Design review of a minibinder against a bacterial cytotoxin

The target is a bacterial cytotoxin, or possibly one domain of it: MYKLKVPNDIAELIRNMHPYLKKKVRASLQTILSDPYSGKALKDELADLRSFRVGRFRVIYRISDQKLIEIVAIGPRENIYEETFRLLKRK

The starting design is an 89-residue minibinder: QPKDEFESSKYAYEKFLNFLKRNMKKFDKEMKKKVKKLIKIYEEGKLSDEELEKVFIKAYFDLMRYLLKARLKNGSGSVVFDGLSFINQ

Computed backbone of the complex, before any changes:
């Protein structure tokens, strides 16, 4: 029974998506909750993250202790890895 | 409750535009310009259904990128959900 930790702004984005996209995101998050290791494991500075494909964009997430899936980022494939790296690099 | 795919898409686009308008003050200058351009393109009513879909998909991606950058700068709160009901509202 994994729980889902979602940044407030991402949750609001998903709520306001077109129904076709929202349906795809819901199915993807359900798959991640049922099979957390289904996303592709990332490498190097992103090694504790996984990427799940949702058509032309990606959901970046972390599997945390105590059965928690943390959504880190969502975005188009072309930019998401560089932007996630920048997010994690700058503390 | 739209049952027509055309009516559903129009409703969805307008819902997204209203969401963007409600949040306009939070956006930086670049994002405000993108949102204003999207509103103008939609209101002009000159785009086909396929062209509207492409424009709104780009707008979703622009917002996705913007939110990631905004969290980097300001941080963001998160909520722990037990299931996916939050997606429906």
């Amino acid at each position: 029974m994994y729980k889902l930790k979602v940044p407030n702004d991402i949750a609001e984005l998903i709520r306001n998506m077109h129904p076709y996209l929202k349906k795809k995101v819901r199915a993807s998050l359900q798959t991640i909750l049922s099979d957390p290791y289904s996303g592709k494991a990332l490498k190097d500075e992103l090694a504790d993250l996984r990427s799940f494909r949702v058509g032309r964009f990606r959901v970046i997430y972390r599997i945390s202790d105590q059965k928690l899936i943390e959504i880190v980022a969502i975005g188009p494939r072309e930019n998401i890895y560089e932007e996630t790296f920048r997010l994690l690099k700058r503390k | 409750q739209p049952k027509d795919e055309f009516e559903s898409s129009k409703y969805a686009y307008e819902k997204f535009l209203n969401f963007l308008k409600r949040n306009m003050k939070k956006f930086d200058k670049e994002m405000k310009k993108k949102v204003k351009k999207l509103i103008k393109i939609y209101e002009e009513g000159k785009l086909s259904d396929e062209e509207l879909e492409k424009v709104f998909i780009k707008a979703y991606f622009d917002l996705m990128r913007y939110l990631l950058k905004a969290r980097l700068k300001n941080g963001s709160g998160s909520v722990v959900f037990d299931g996916l009901s939050f997606i429906n509202q």

The site spans helices and a strand edge of the target. Binder helix 3 lies across target Leu13, Met17, Leu21, Phe57 and Ile74 to Pro76, and continues toward Glu83 and Arg90. Binder helix 1 sits beside target Glu12 to Pro19. A short binder strand pairs with the target backbone at Leu4 and Val6, and the loop after it rests against target Ile14, Arg15 and the helix bearing Arg26 to Leu33.

All structures and binding outcomes described here come from computation, with none measured. Each variant is compared with the baseline, the best design up to that point, and mutations always refer to the binder.

The first variant combines p.Ala12Tyr, p.Arg65Leu and p.Leu72Lys, and predicted affinity is about unchanged. Binder Tyr12 touches target His18 and Pro19, as alanine does. Binder Leu65 keeps target Asn79 but gives up Pro76 and Glu83, while the lysine at 72 loses target Arg86 and Leu87 and only grazes Arg90. Neighbouring binder residues pick up target Glu83 and Leu87, which may compensate. The starting design remains the baseline.

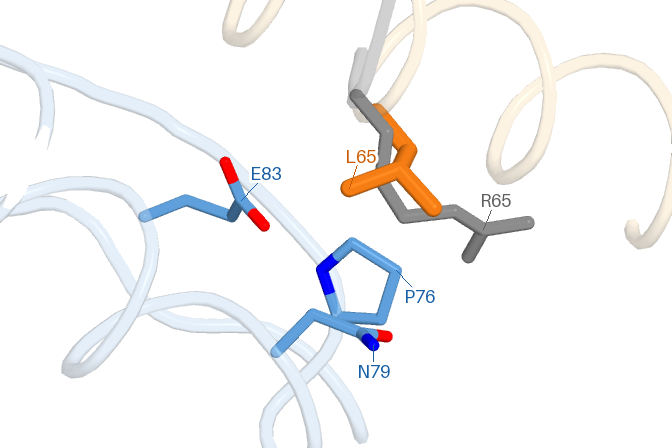
Binder p.Arg65Leu is shown with the old side chain in gray, the new one in orange, and target Pro76, Asn79 and Glu83 in blue. Each close-up shows one of several predicted models, with close polar atoms joined by dashes; the discussion ignores those that don't recur across predictions.

With p.Tyr60Asn, predicted affinity rises. In helix 3, asparagine keeps the tyrosine's hydrogen bond to the backbone of target His18 and its contact with Leu21. Helix 1 lets go of target His18, but binder Ile57 now meets target His18 and Leu21, and binder Phe61 also reaches that leucine. The smaller side chain probably lets helix 3 settle closer while preserving the hydrogen bond. The mutation is carried forward.

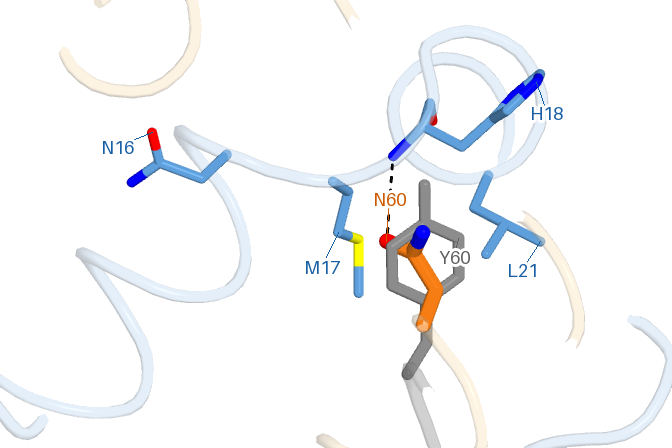
Binder p.Tyr60Asn appears beside target Asn16, Met17, His18 and Leu21.

The p.Met64Leu variant comes out far behind in the prediction and is dropped. Methionine extends from helix 3 to target Leu13, Met17, Phe57 and Gly75. Leucine gains target Ile74 but loses Met17 and Phe57. Both side chains are hydrophobic, so shape is the likely cause: a flexible, unbranched chain can reach where a shorter, branched one cannot.

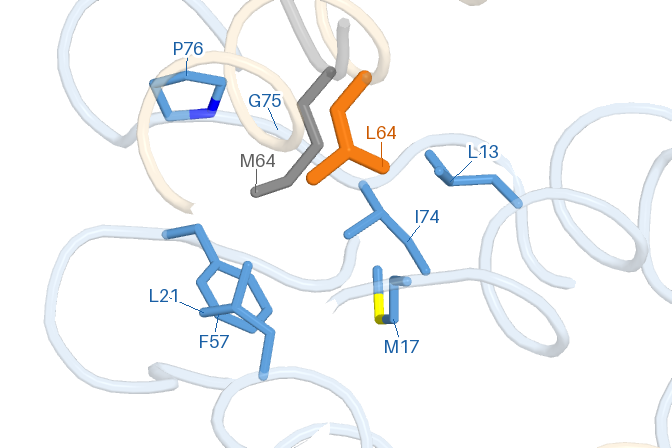
Binder p.Met64Leu is drawn among target Leu13, Met17, Phe57, Ile74 and Gly75.

At the C terminus, p.Gln89Trp is expected to reduce affinity. Glutamine hardly meets target Arg15, whereas tryptophan lies against target Arg26. Meanwhile binder Ile87 loses its backbone hydrogen bond to target Lys22, and binder Phe81 leaves target Ala11. The bulky ring may unsettle the loop by more than a new salt bridge from binder Asp82 to target Lys3 repays. The baseline keeps Gln89.

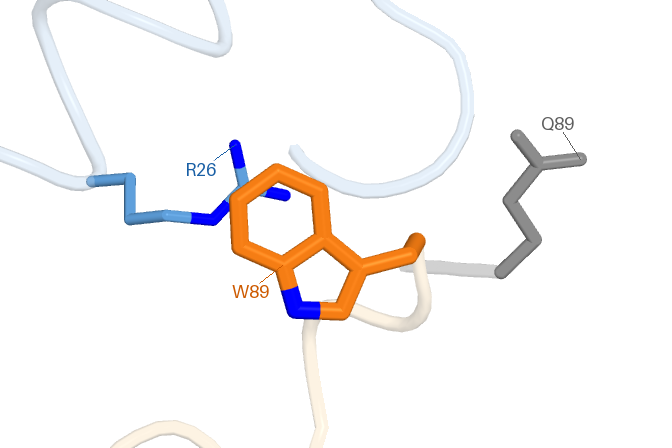
Binder p.Gln89Trp is shown near target Arg26, with the old binder superimposed on the new pose.

Predicted affinity falls with p.Leu68Glu. Leucine at this helix 3 position contacts target Asn79, Ile80 and Glu83. Glutamate loses target Asn79, as does binder Arg65 its hydrogen bond there, and it places a negative charge next to target Glu83. Repulsion between the carboxylates is a plausible cause, and the mutation is not kept.

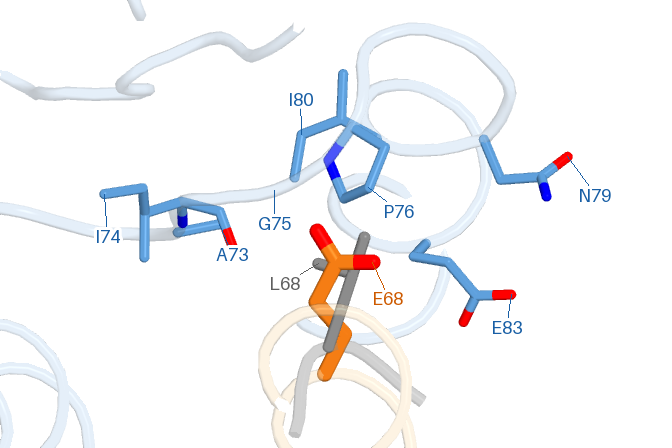
Binder p.Leu68Glu appears with target Ile74, Asn79, Ile80 and Glu83.

At the same position, p.Leu68Asn is superior by the score. Asparagine trades the leucine's contacts with target Asn79 and Ile80 for hydrogen bonds to target Glu83 and the Ile74 backbone. Binder Met64 also gains target Ile74 and Pro76, though it leaves Met17. Taken with the glutamate result, this suggests that the spot suits a neutral hydrogen bond donor. Asn68 joins Asn60 in the baseline.

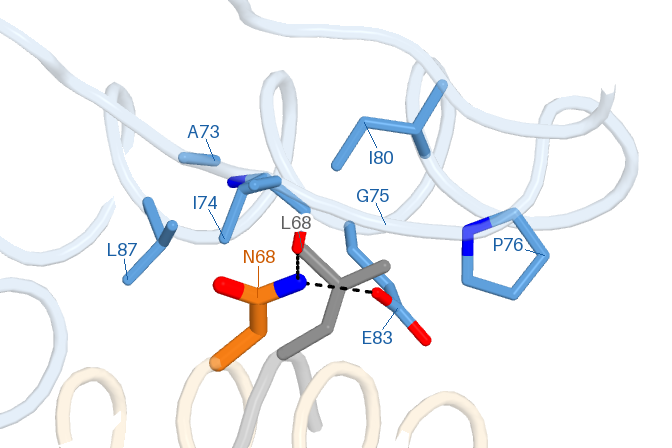
Binder p.Leu68Asn appears with target Ala73 to Pro76, Ile80 and Glu83.

A variant carrying p.Phe19Gln, p.Phe61Trp and p.Gly77Tyr has lower predicted affinity and is set aside. Binder Gln19 and Tyr77 form side-chain hydrogen bonds to target Asn16 and Asn8, respectively. In helix 3, Trp61 leaves target Arg56 and spreads onto Met17, Ile74 and Gly75, while binder Met64 loses target Phe57, Gly75 and Pro76. The indole may be crowding out the methionine, although no mutation here is tested alone.

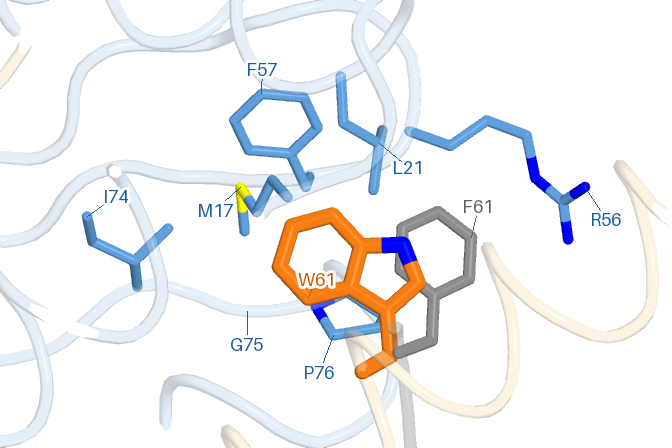
Binder p.Phe61Trp is drawn among target Met17, Leu21, Arg56, Phe57 and Pro76.

Together, p.Leu72Ile, p.Ser78Tyr and p.Phe86Trp are expected to enhance affinity. Binder Ile72 keeps target Arg86 and Leu87, adds Glu83, and hydrogen bonds through its backbone to Arg90. On the binder strand, Tyr78 covers target Lys5, Val6 and Pro7, where serine meets only Lys5. In the binder loop, Trp86 retains target Leu4, Ala11 and Arg15 and adds Val6 and Ile14. Fuller hydrophobic packing is a reasonable explanation, but the credit cannot be divided. All three enter the baseline.

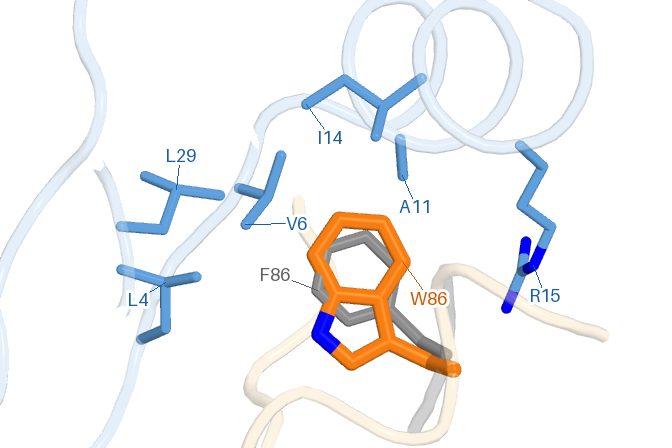
Binder p.Phe86Trp is shown with target Leu4, Val6, Ala11, Ile14 and Arg15.

With p.Tyr78Trp, predicted affinity holds about level, and the baseline keeps tyrosine. Tryptophan stays on target Lys5 but loses Val6 and Pro7, which suggests that those side-chain contacts are dispensable at this strand position.

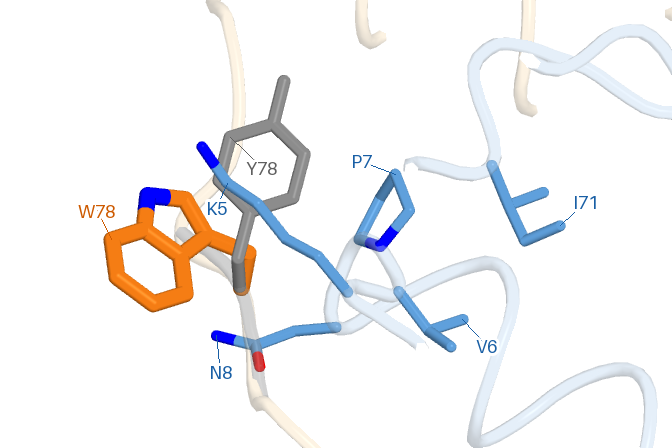
Binder p.Tyr78Trp appears beside target Lys5, Val6 and Pro7.

The combination of p.Phe19Met, p.Tyr78Gln and p.Gln89Glu roughly ties with the baseline in the prediction and is not adopted. Binder Met19 keeps target Glu12 and Asn16 but loses Leu13. Binder Gln78 preserves the tyrosine's contacts and adds a hydrogen bond to target Lys5, while the terminal glutamate finds no lasting partner. New polar links from helix 1 to target Glu12 may offset the lost packing.

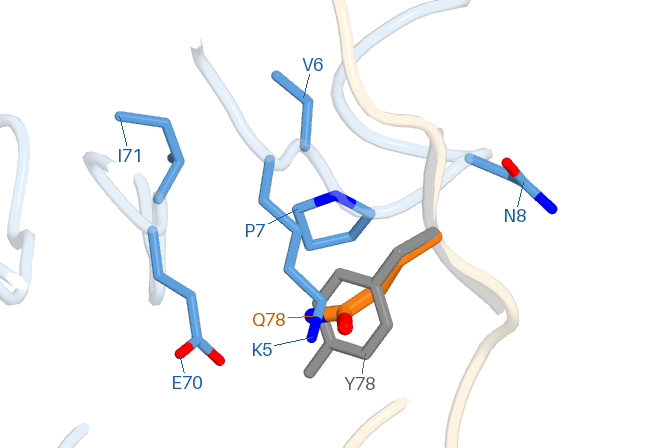
Binder p.Tyr78Gln is drawn with target Lys5 to Asn8, Glu70 and Ile71.

Near the end of helix 3, p.Lys73Leu makes no appreciable difference to predicted affinity. Lysine and leucine both merely brush target Arg90, so the hydrophobic replacement appears to have little to bury against. Lysine stays.

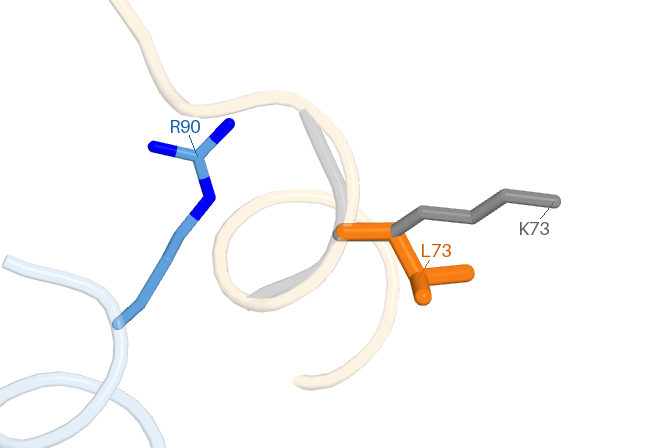
Binder p.Lys73Leu is shown near target Arg90.

The p.Val79Glu variant is about equal by the score and is not retained. This strand residue pairs with target Val6 through backbone hydrogen bonding, which glutamate preserves. That probably explains why so different a side chain is tolerated.

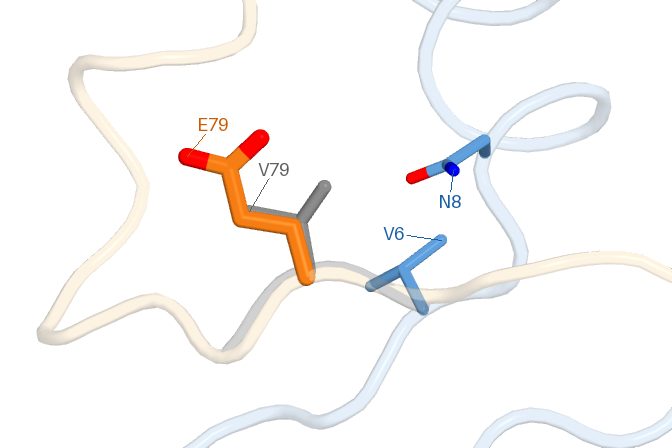
Binder p.Val79Glu appears beside target Val6 and Asn8.

Reversing a charge with p.Lys73Glu leaves predicted affinity much the same. Glutamate could in principle pair with target Arg90, but the contact remains marginal and no salt bridge appears. The baseline again keeps lysine.

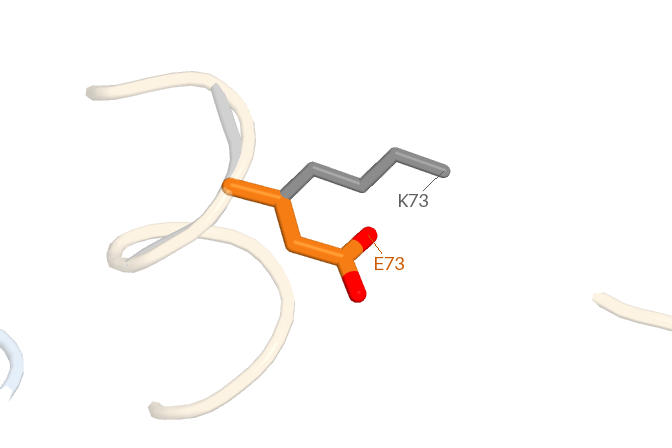
Binder p.Lys73Glu is shown with no target residue close enough to draw.

For p.Val80Tyr, predicted affinity is lower, so valine stays. Either side chain lies on target Lys3 and Lys5, and the local contacts do not explain the result. Farther away the changes are mixed: binder Met64 loses target Pro76 and binder Ile72 loses target Glu83, while binder Arg65 gains a salt bridge to that glutamate.

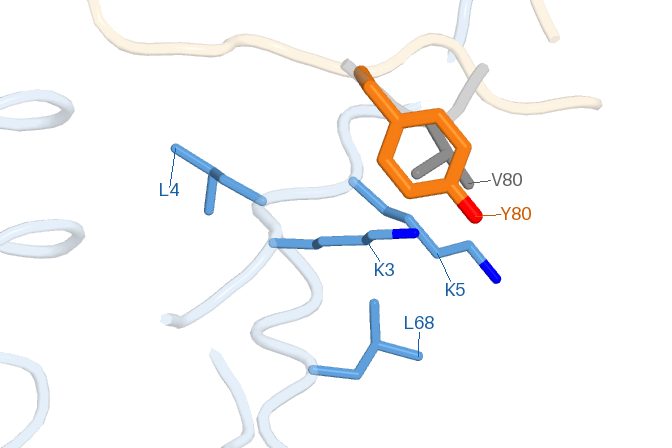
Binder p.Val80Tyr is drawn with target Lys3, Leu4, Lys5 and Leu68.

The loop mutation p.Leu84Glu is inferior by the score. Leucine nestles against target Arg26, Leu29, Gln30 and Leu33. Glutamate loses all of this packing and keeps only the backbone hydrogen bond to target Arg26, forming no salt bridge with it. Despite the arginine, this patch seems to prefer a nonpolar partner, and leucine is retained.

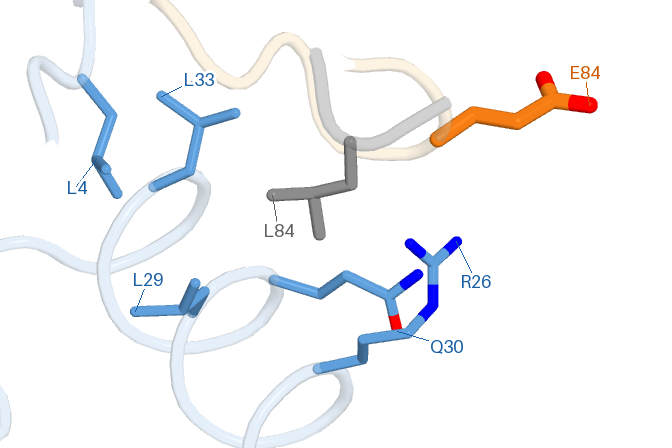
Binder p.Leu84Glu appears with target Arg26, Leu29, Gln30 and Leu33.

When p.Asn60Trp, p.Tyr78Leu and p.Leu84Lys are combined, predicted affinity falls sharply. Binder Trp60 lies on target Leu13 and Met17, giving up Leu21 and the hydrogen bond to the His18 backbone. Binder Glu53 and Ile57 lose that histidine too. Binder Leu78 drops target Val6, and lysine at 84 sheds the same packing as glutamate does. Positions 60 and 84 are the likelier causes, given the tolerance seen at 78, but their shares are unresolved. None of the mutations is kept.

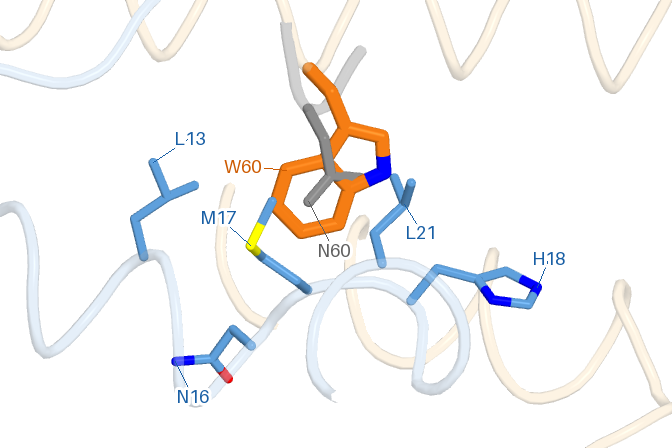
Binder p.Asn60Trp is shown among target Leu13, Met17, His18 and Leu21.

Lengthening the amide side chain with p.Asn60Gln puts the variant behind in the prediction. Glutamine touches target Met17, His18 and Leu21 but lacks the hydrogen bond to the His18 backbone. Binder Ile57 also loses target His18, and helix 1 loses some packing on target Leu13 and Asn16. The extra methylene probably moves the amide out of position, and the baseline keeps Asn60.

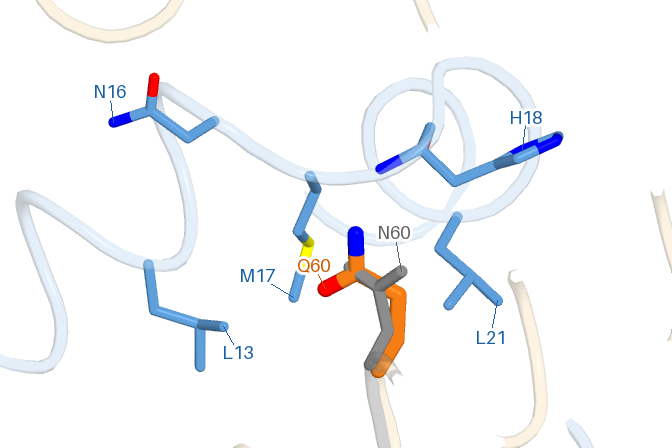
Binder p.Asn60Gln is drawn beside target Leu13, Asn16, Met17, His18 and Leu21.

The best design overall carries p.Tyr60Asn, p.Leu68Asn, p.Leu72Ile, p.Ser78Tyr and p.Phe86Trp. Its predicted affinity is far higher than that of the starting design, and its interface is modelled with confidence.

Its sequence is: QPKDEFESSKYAYEKFLNFLKRNMKKFDKEMKKKVKKLIKIYEEGKLSDEELEKVFIKANFDLMRYLNKARIKNGSGYVVFDGLSWINQ

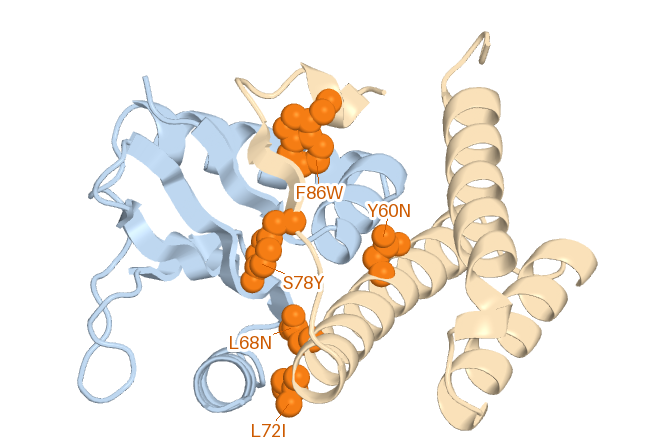
The whole final complex shows the target in pale blue and the binder in pale orange, with side chains that differ from the start as orange spheres.

Against this target, the predictions favor a helix that combines hydrophobic packing with short, well-placed polar side chains. Asparagine is preferred at binder position 60, where it bonds to the target His18 backbone with little bulk, and at 68, where it bonds to target Glu83 and the Ile74 backbone. Between them, binder Phe61 and Met64 cover the surface around target Phe57 and Pro76, with methionine strongly preferred over leucine.

The favored designs also pair a strand with target Leu4 and Val6 and follow it with a hydrophobic loop, placing binder Leu84 against target Leu29 and Leu33 and an aromatic residue at 86 against target Leu4 and Ala11. Binder Ile72, Tyr78 and Trp86 are supported only as a group, and positions 73, 78 and 79 appear to leave room for variation. The predictions argue against longer side chains at binder position 60, leucine at 64, a negative charge at 68, a charged residue at 84, and large aromatics at 80, 89 and, less certainly, tryptophan at 61.